Mutating a nanobody against a zinc-binding dehydrogenase

The target was a zinc-binding dehydrogenase from the Terrabacteria group, possibly just one domain of it: MTTYKATKESLVRPGQWLVAYGAGGLGNLAVQYAKKVFGAKVIAVDINDDKLALARKVGADHVINGREVEDVPARIRELTGGGAHAAVVTAVSKVAFNQAIESVRAGGSVVAVGLPSEMMELSIVKIVLD

The starting binder was a nanobody (VHH), numbered here sequentially along its chain: QVQLQESGGGLVQAGGSLRLSCAASAASSIFDLMGWYRQAPGKERAAAAAATASGRIFAADSVKGRFTISRDNAKNTVYLQMNSLKPEDTAVYYCAAWDFDEGITKYWGQGTQVTVSS

Structure prediction before any mutation:
């Protein structure tokens, strides 16, 4: 099943970094799954401090307010020692997608979630990195 | 309608070079990501290289050091300089572009044949 396989391949292994772009309802679920099911270390990114406080409460190891940090991907690369293994994007915006791509390391995956699909079908951009 | 038009394919001797180009027509904005995929006979389509609008480059291990991707954002055009070509590089090369303005919209070119003879 393409969606199941894509979700499985986009989620980090235990001890790896995942970035959640968007800390709304779907973003908070992504934080919880990544942390509690896959044993990942999690960074949550949003522009709303109340949403980020909740993300921290549900398990994010770091939170970043995109309005307060000039270069979010650079901060993520610094925190993760070279980039996250995966990014999950639930904030539907050009900025979030571009930042997610810039936040992952070589061989990393970007998963867009909640885009137009009745089956939660992911438009996976699995980028084979240098 | 956005259309991707590849050019530069053809027949080349092993060790030779080719430069692929892919120009987008009718695009209203710069694509967020452009790249090249290839499909060899009997194989799955695989990414070869990609470049973001900001200039970040991705390349498959099998082509590192031999293929160089570049973009001209003003022309919405992506290039693939292929050097030191090998027979195993024989494939149909497809241009792809992504536009993130309204979610994720992906466009594919028709493909251009590259044949590397020994």
């Amino acid at each position: 099943m393409t969606t199941y396989k894509a979700t499985k391949e986009s989620l980090v292994r235990p001890g790896q970094w995942l970035v959640a772009y968007g800390a709304g309802g779907l973003g908070n679920l992504a934080v919880q799954y990544a942390k509690k099911v896959f044993g990942a270390k999690v960074i949550a990114v949003d522009i709303n401090d109340d949403k980020l406080a909740l993300a921290r409460k549900v398990g994010a190891d770091h939170v970043i307010n995109g309005r307060e940090v000039e270069d979010v991907p650079a901060r993520i690369r610094e925190l993760t020692g070279g980039g996250a293994h995966a990014a999950v994007v639930t904030a539907v915006s050009k900025v979030a997608f571009n930042q997610a791509i810039e936040s992952v390391r070589a061989g990393g995956s970007v998963v867009a979630v909640g885009l137009p699909s009745e089956m939660m079908e992911l438009s996976i951009v699995k980028i084979v990195l240098d | 309608q956005v259309q991707l038009q590849e050019s530069g394919g053809g027949l080349v001797q092993a060790g030779g070079s080719l430069r692929l180009s892919c120009a987008a027509s009718a695009a209203s904005s710069i694509f967020d990501l452009m790249g090249w995929y290839r499909q060899a006979p009997g194989k799955e389509r695989a990414a070869a290289a990609a470049a973001t609008a900001s200039g970040r480059i991705f390349a498959a291990d099998s082509v590192k050091g031999r293929f160089t991707i570049s973009r001209d954002n003003a022309k919405n055009t992506v290039y693939l300089q292929m050097n030191s070509l090998k027979p195993e590089d024989t494939a149909v090369y497809y241009c792809a572009a992504w536009d993130f303005d309204e979610g994720i919209t992906k466009y594919w070119g028709q493909g251009t044949q590259v044949t590397v003879s020994s």

The target site comprised a helical face (K94, F97, N98, I101, E102), largely hydrophobic strands (A112 to G114 and parts of S123 to L129), and loop residues around V92, R105, L115 and D130. All structures and binding outcomes here were computed rather than measured. Each step mutated the best design so far, the template. The starting binder could not be placed on the target with confidence.

1. D32N/T52N/R56Y likely made the binder looser than the template. It removed an acid from CDR1 and a base from CDR2, but neither design had a reliable pose, so no contact explained the decline.

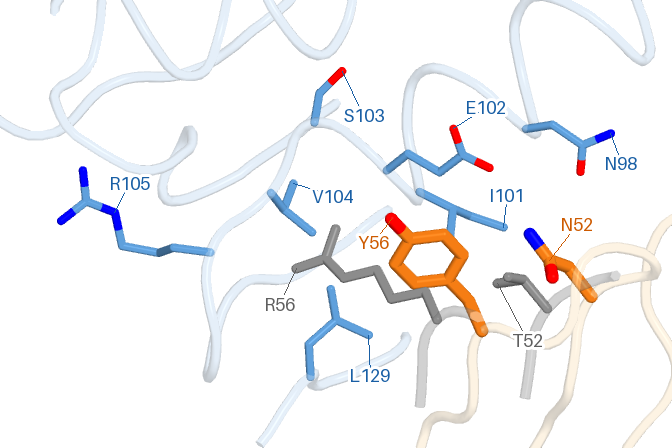
Binder mutations R56Y and T52N with target N98, I101, E102 and R105, with old side chains gray, new ones orange and target residues blue. The close-ups each come from a single predicted structure, whose polar contacts are dashed; the text counts only contacts that most of the models share.

2. The next change was L33V/R56I/D101K, and the predicted outcome was a decline in binding. It shortened a CDR1 side chain, removed a CDR2 charge and reversed one in CDR3. The binding mode remained unresolved.

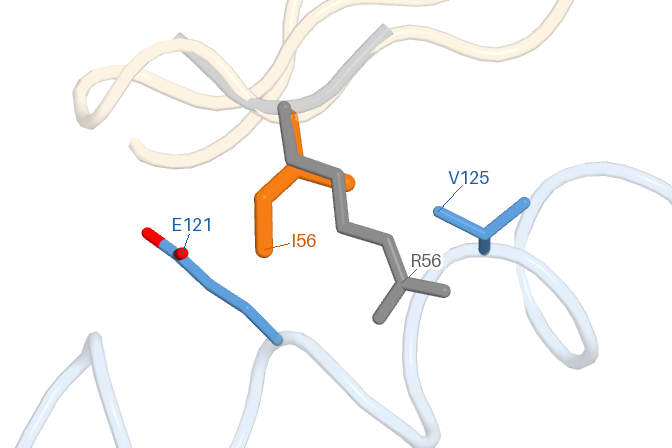
Binder mutation R56I with target E121 and V125, the old binder laid onto the new pose.

3. The I57E/F100N variant was expected to be less able to bind. Hydrophobic residues in CDR2 and CDR3 became polar, but there was again no trustworthy interface to interpret.

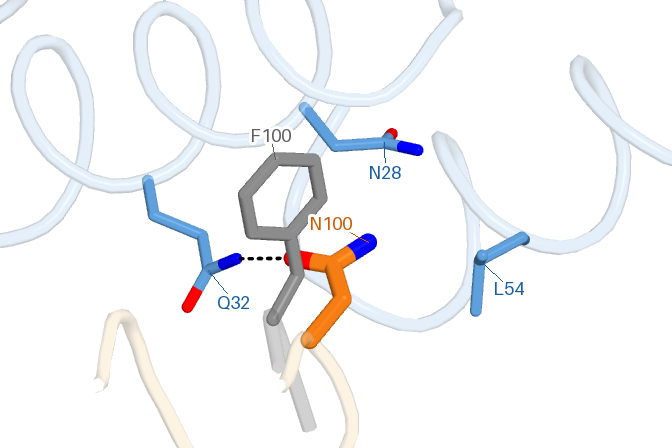
Binder mutation F100N with target N28, Q32 and L54, the old binder laid onto the new pose.

4. With D32F/R56L/F100P, modelled target engagement was reduced. Nonpolar side chains in place of charges in CDR1 and CDR2, together with a proline in CDR3, did not settle the pose. The starting sequence remained the template.

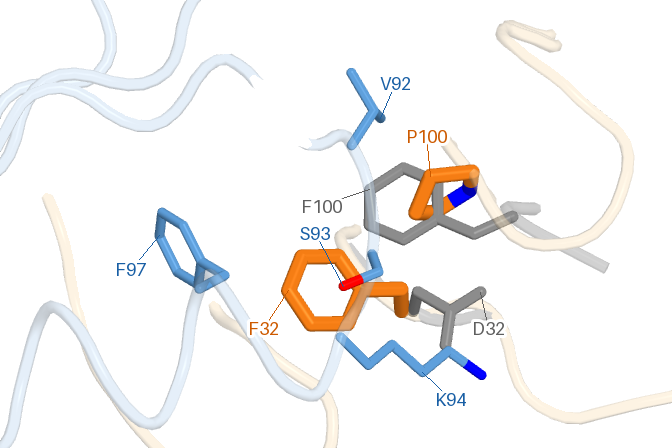
Binder mutations F100P and D32F with target V92, S93, K94 and F97, the old binder laid onto the new pose.

5. Our calculations indicated that I57H/F58R favored complex formation, and it became the template. A well-defined pose appeared, with CDR2 against the end of the target chain. Binder H57 paired backbone to backbone with target D130 and also hydrogen-bonded to it, while binder R58 lay against target V128. Polar residues plausibly suited this acidic end better than the hydrophobic pair had, though their contributions could not be separated.

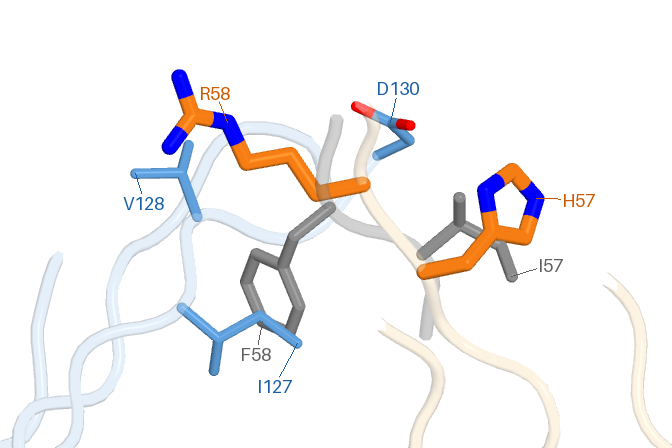
Binder mutations F58R and I57H with target I127, V128 and D130, the old binder laid onto the new pose.

6. D32S/R56I/D99S likely made the binder much looser, and the pose became uncertain. In the template, binder D32 and D99 both formed salt bridges with target K94, and D32 also met target F97 and hydrogen-bonded to N98. Binder R56 hydrogen-bonded to the target backbone at I101, V104 and R105. Serine cannot form a salt bridge and an isoleucine side chain cannot donate hydrogen bonds, so separate polar anchors were probably lost together.

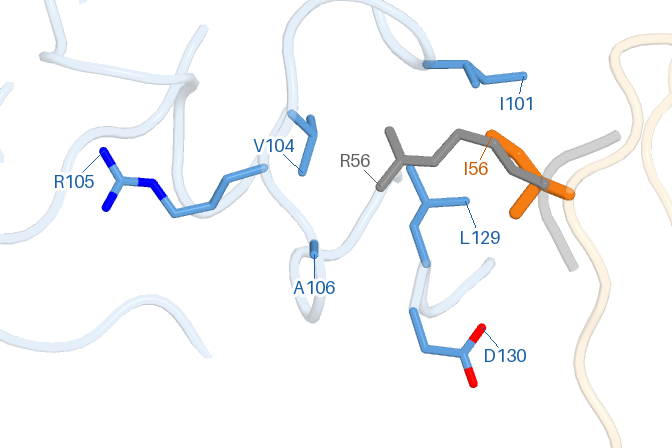
Binder mutation R56I with target I101, V104, R105 and L129.

7. For F31I/G103L, the predicted outcome was a steep decline, with no dependable pose. Binder F31 in CDR1 had made no consistent target contact, and G103 in CDR3 had only grazed target V92. Those contacts did not explain the loss, although replacing a glycine can restrict the shape of a loop.

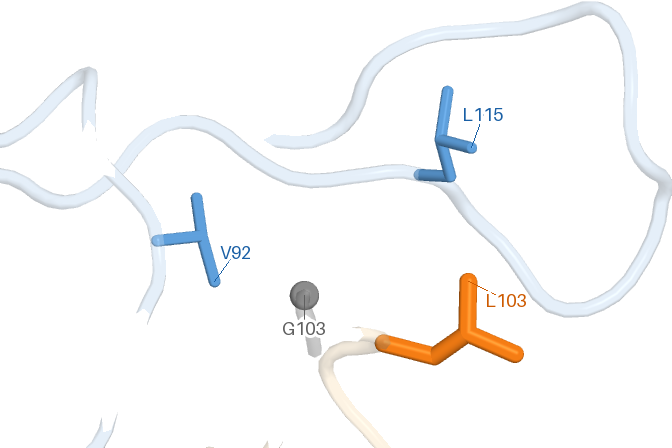
Binder mutation G103L with target V92 and L115.

8. The A50Y/A59R/E102G variant was expected to bind better, and was carried forward. Where binder A50 had scarcely reached target I127, Y50 packed on it and hydrogen-bonded to the V128 backbone, a good use of a ring with a polar tip beside a strand. Binder R59 made a backbone hydrogen bond to target D130, which A59 had only brushed. In CDR3, G102 lightly touched target V92, replacing a glutamate with no stable partner. Elsewhere, binder L33 gained packing on target I127, binder I104 on target V113, and binder R58 a salt bridge with D130. The benefit could not be assigned to one mutation.

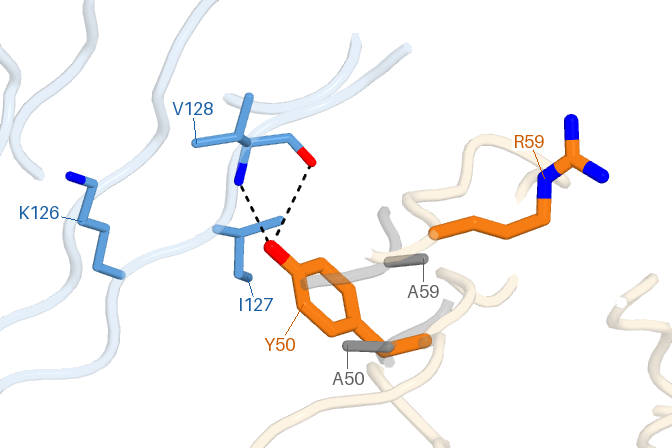
Binder mutations A50Y and A59R with target K126, I127 and V128.

9. With I30T/G102P/I104L, modelled engagement was reduced. Binder I30 had made a backbone hydrogen bond to target K94, whereas T30 hardly reached it. Binder P102 grazed target V92 as the glycine had. Binder L104 kept the packing on target A112, V113, G114 and V125 but lost the backbone pairing with L115. The missing hydrogen bonds were a plausible cause.

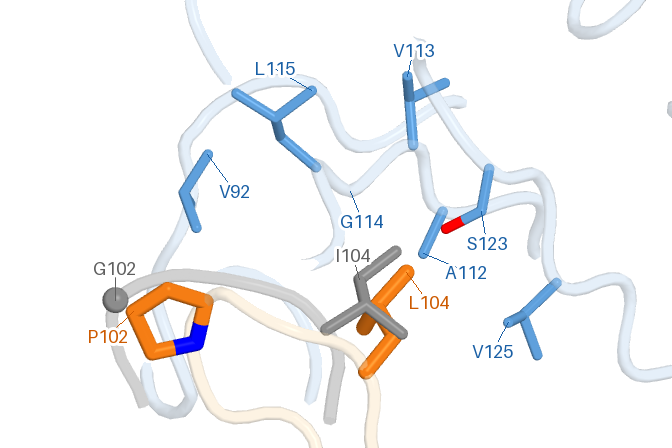
Binder mutations I104L and G102P with target V92, A112 to L115 and V125.

10. Our calculations indicated that L33P/D99Y/I104R strongly disfavored the complex, which lost its defined pose. Binder L33 had rested on target I127, binder D99 had paired with target K94, and binder I104 had covered the patch around target A112 and V125. A proline in CDR1, a lost acid and a charge directed at a hydrophobic surface could each have contributed.

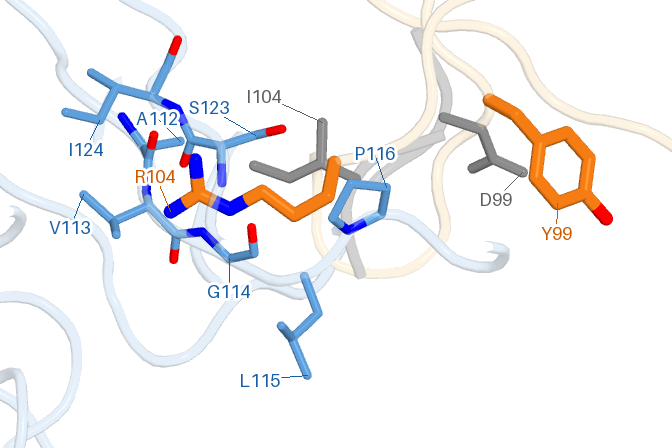
Binder mutations I104R and D99Y with target A112 to P116 and S123, the variant laid onto the earlier design's pose.

11. R59K/I104L likely made the binder looser. Binder K59 kept the backbone hydrogen bond to target D130, and binder D32 gained packing on target K94. As in step 9, however, L104 covered the same patch as isoleucine without the backbone pairing to target L115. The repetition suggested that the β-branched side chain held CDR3 in better register, although I104L was never tried alone.

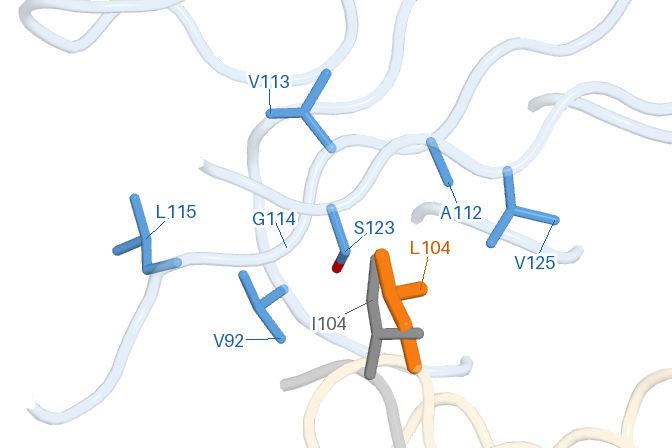
Binder mutation I104L with target A112 to L115, S123 and V125.

12. The binder next received D32V/Y50F/R56M, and predicted binding fell sharply, leaving no reliable pose. The new side chains could still offer packing, but not the polar contacts of binder D32 with target K94 and N98, of the Y50 hydroxyl with the target V128 backbone, or of R56 with the target backbone at I101, V104 and R105. Hydrophobic contact alone was apparently not enough.

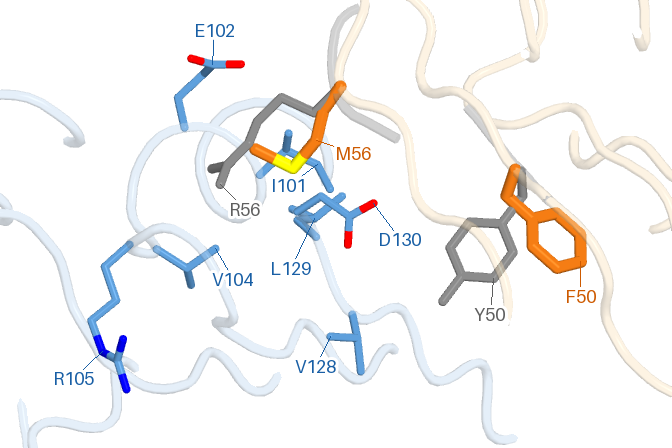
Binder mutations R56M and Y50F with target I101, V104, R105 and V128, the variant laid onto the earlier design's pose.

13. The F31I/G103L/T105K variant was expected to bind far better, and became the template. Binder L103 packed on target L115 and S117, where glycine had only skimmed V92 and L115. Binder K105 gave up the threonine's hydrogen bond to target S117, and I31 had no lasting contact. Binder G102 gained backbone pairing with target V92, binder W98 packed on target V125, and binder D32 on target K94. F31I/G103L had fared badly in step 7, so its effect seemed to depend on T105K or the step 8 mutations. Perhaps glycine at binder position 102 restored the flexibility lost at 103.

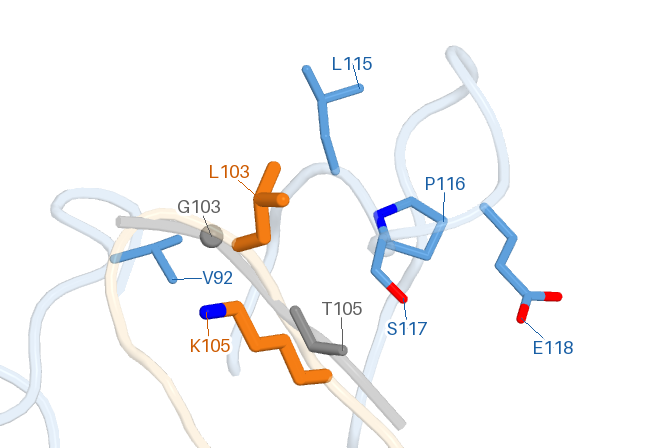
Binder mutations G103L and T105K with target V92 and L115 to E118.

14. With D32E/R56Q/F100L, modelled engagement was greatly reduced and the pose was no longer dependable. Binder F100 had packed on target F97, A112 and V125 while pairing with the K94 backbone, and leucine would fill that space less fully. Glutamate kept the charge of binder D32 but lengthened its reach, while glutamine lacked the length and charge of binder R56. Together, even these mild substitutions seemed too disruptive.

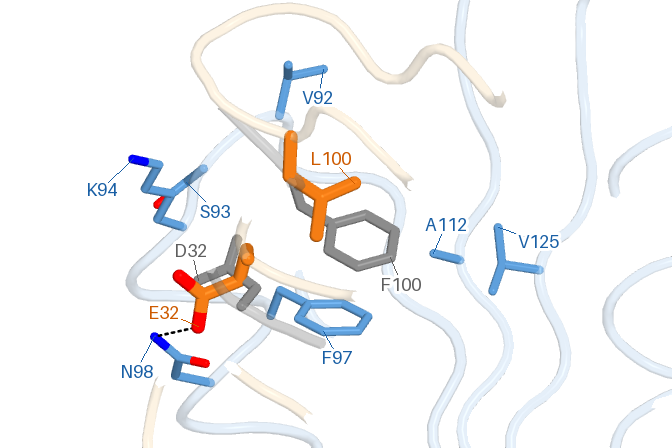
Binder mutations F100L and D32E with target K94, F97, N98, A112 and V125.

15. Our calculations indicated that D32N/D101E/L103G strongly disfavored the complex, again leaving the pose uncertain. Asparagine could not retain the salt bridge from binder D32 to target K94. Binder D101, which had packed on that lysine, grew longer, and binder L103 lost the side chain that met target L115 and S117. Weakening both contact regions at once may explain the size of the drop.

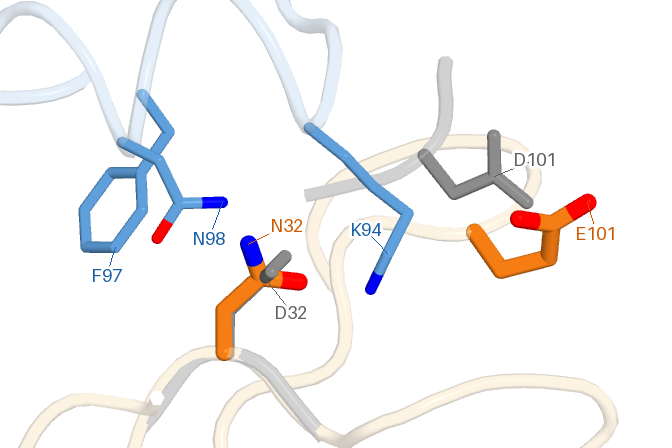
Binder mutations D32N and D101E with target K94, F97 and N98, the variant laid onto the earlier design's pose.

16. I30F/F100Y likely made the binder looser. Binder F30 kept the backbone hydrogen bond to target K94 and added packing. Binder Y100 still met target F97 and A112 and reached S93, but lost V125 and the backbone pairing with K94. Binder G102 also lost its pairing with target V92, and binder H57 its packing on target D130. The added hydroxyl may have displaced CDR3 from a snug, nonpolar seat.

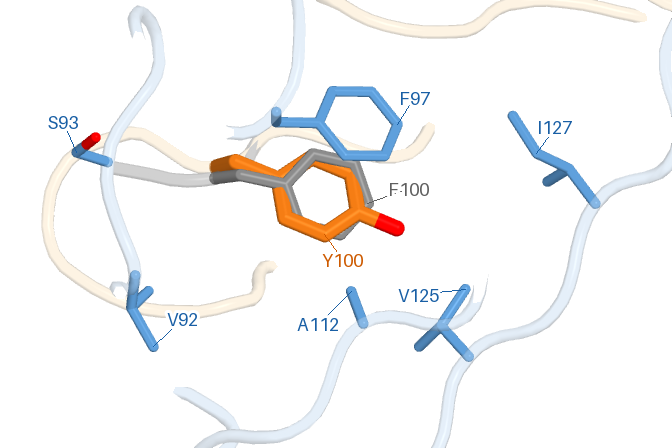
Binder mutation F100Y with target S93, F97, A112 and V125.

17. For H57T/R58F/L103G, the predicted outcome was a decline. Binder T57 preserved the backbone pairing with target D130 and hydrogen-bonded to it. Binder F58 still lay on target V128 but could not form the D130 salt bridge, and G103 merely brushed target V92 and L115. Binder R56 lost contacts with target V104 and R105, and binder F100 with target V125, suggesting a wider loosening. Because the pose survived L103G here, its loss in step 15 probably involved D32N or D101E.

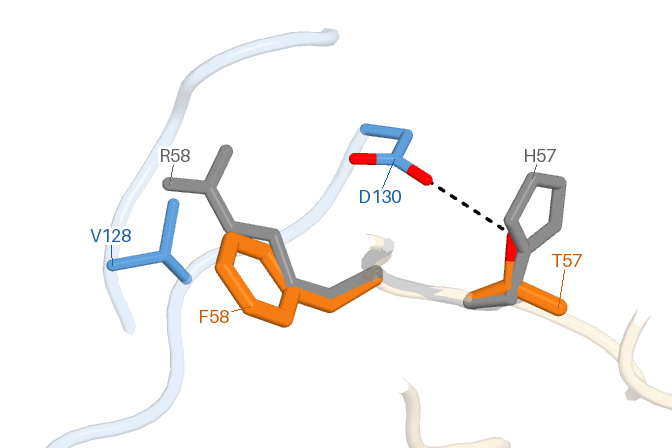
Binder mutations H57T and R58F with target V128 and D130.

18. The S29R/L33F/F100Y variant was expected to be much less able to bind, and could not be placed reliably. Binder S29 had just touched target K94, so arginine risked repulsion there, and phenylalanine may have been too bulky where binder L33 met target I127. F100Y had retained a pose in step 16, which implicated the CDR1 mutations or their combination with it.

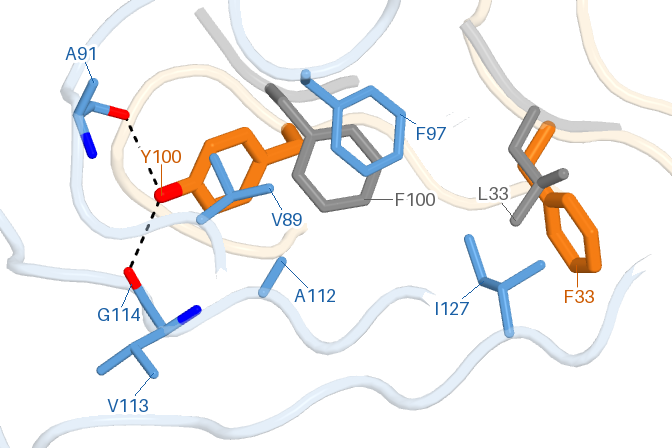
Binder mutations F100Y and L33F with target F97, A112 to G114 and I127.

The best design overall came from step 13 and carried F31I/A50Y/I57H/F58R/A59R/E102G/G103L/T105K. It had a confidently modelled interface and was predicted to bind far better than the starting nanobody: QVQLQESGGGLVQAGGSLRLSCAASAASSIIDLMGWYRQAPGKERAAAAYATASGRHRRADSVKGRFTISRDNAKNTVYLQMNSLKPEDTAVYYCAAWDFDGLIKKYWGQGTQVTVSS

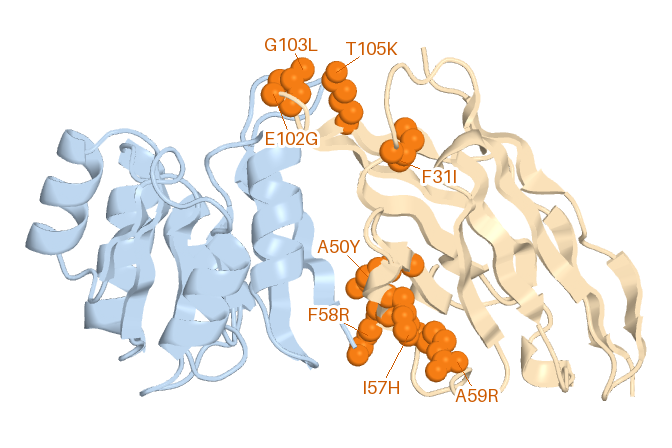
The final complex, with the target pale blue, the binder pale orange and side chains that differ from the start as orange spheres.

The predictions favored a hydrophobic center held between polar anchors, though mutations always came in groups and single-position preferences remain inferences. At target K94, they favored short acids at binder positions 32 and 99, with D101 alongside. The target surface formed by F97, A112 to G114 and V125 suited phenylalanine at binder position 100 and isoleucine at 104, both of which also paired with the target backbone. Leucine at binder position 103 suited target L115 and S117 in a design that also carried G102 and K105.

Toward the end of the target chain, the models favored binder L33 and Y50 against target I127, and binder R56 reaching the target backbone at I101, V104 and R105. Target D130 was held by backbone contacts from binder positions 57 and 59 and by the charge of R58, though it may be presented differently if the native chain continues. The predictions argued against replacing binder D32, R56 or D99, against a charge on the hydrophobic patch, and against assuming that near matches such as F100Y or I104L would preserve the backbone hydrogen bonds.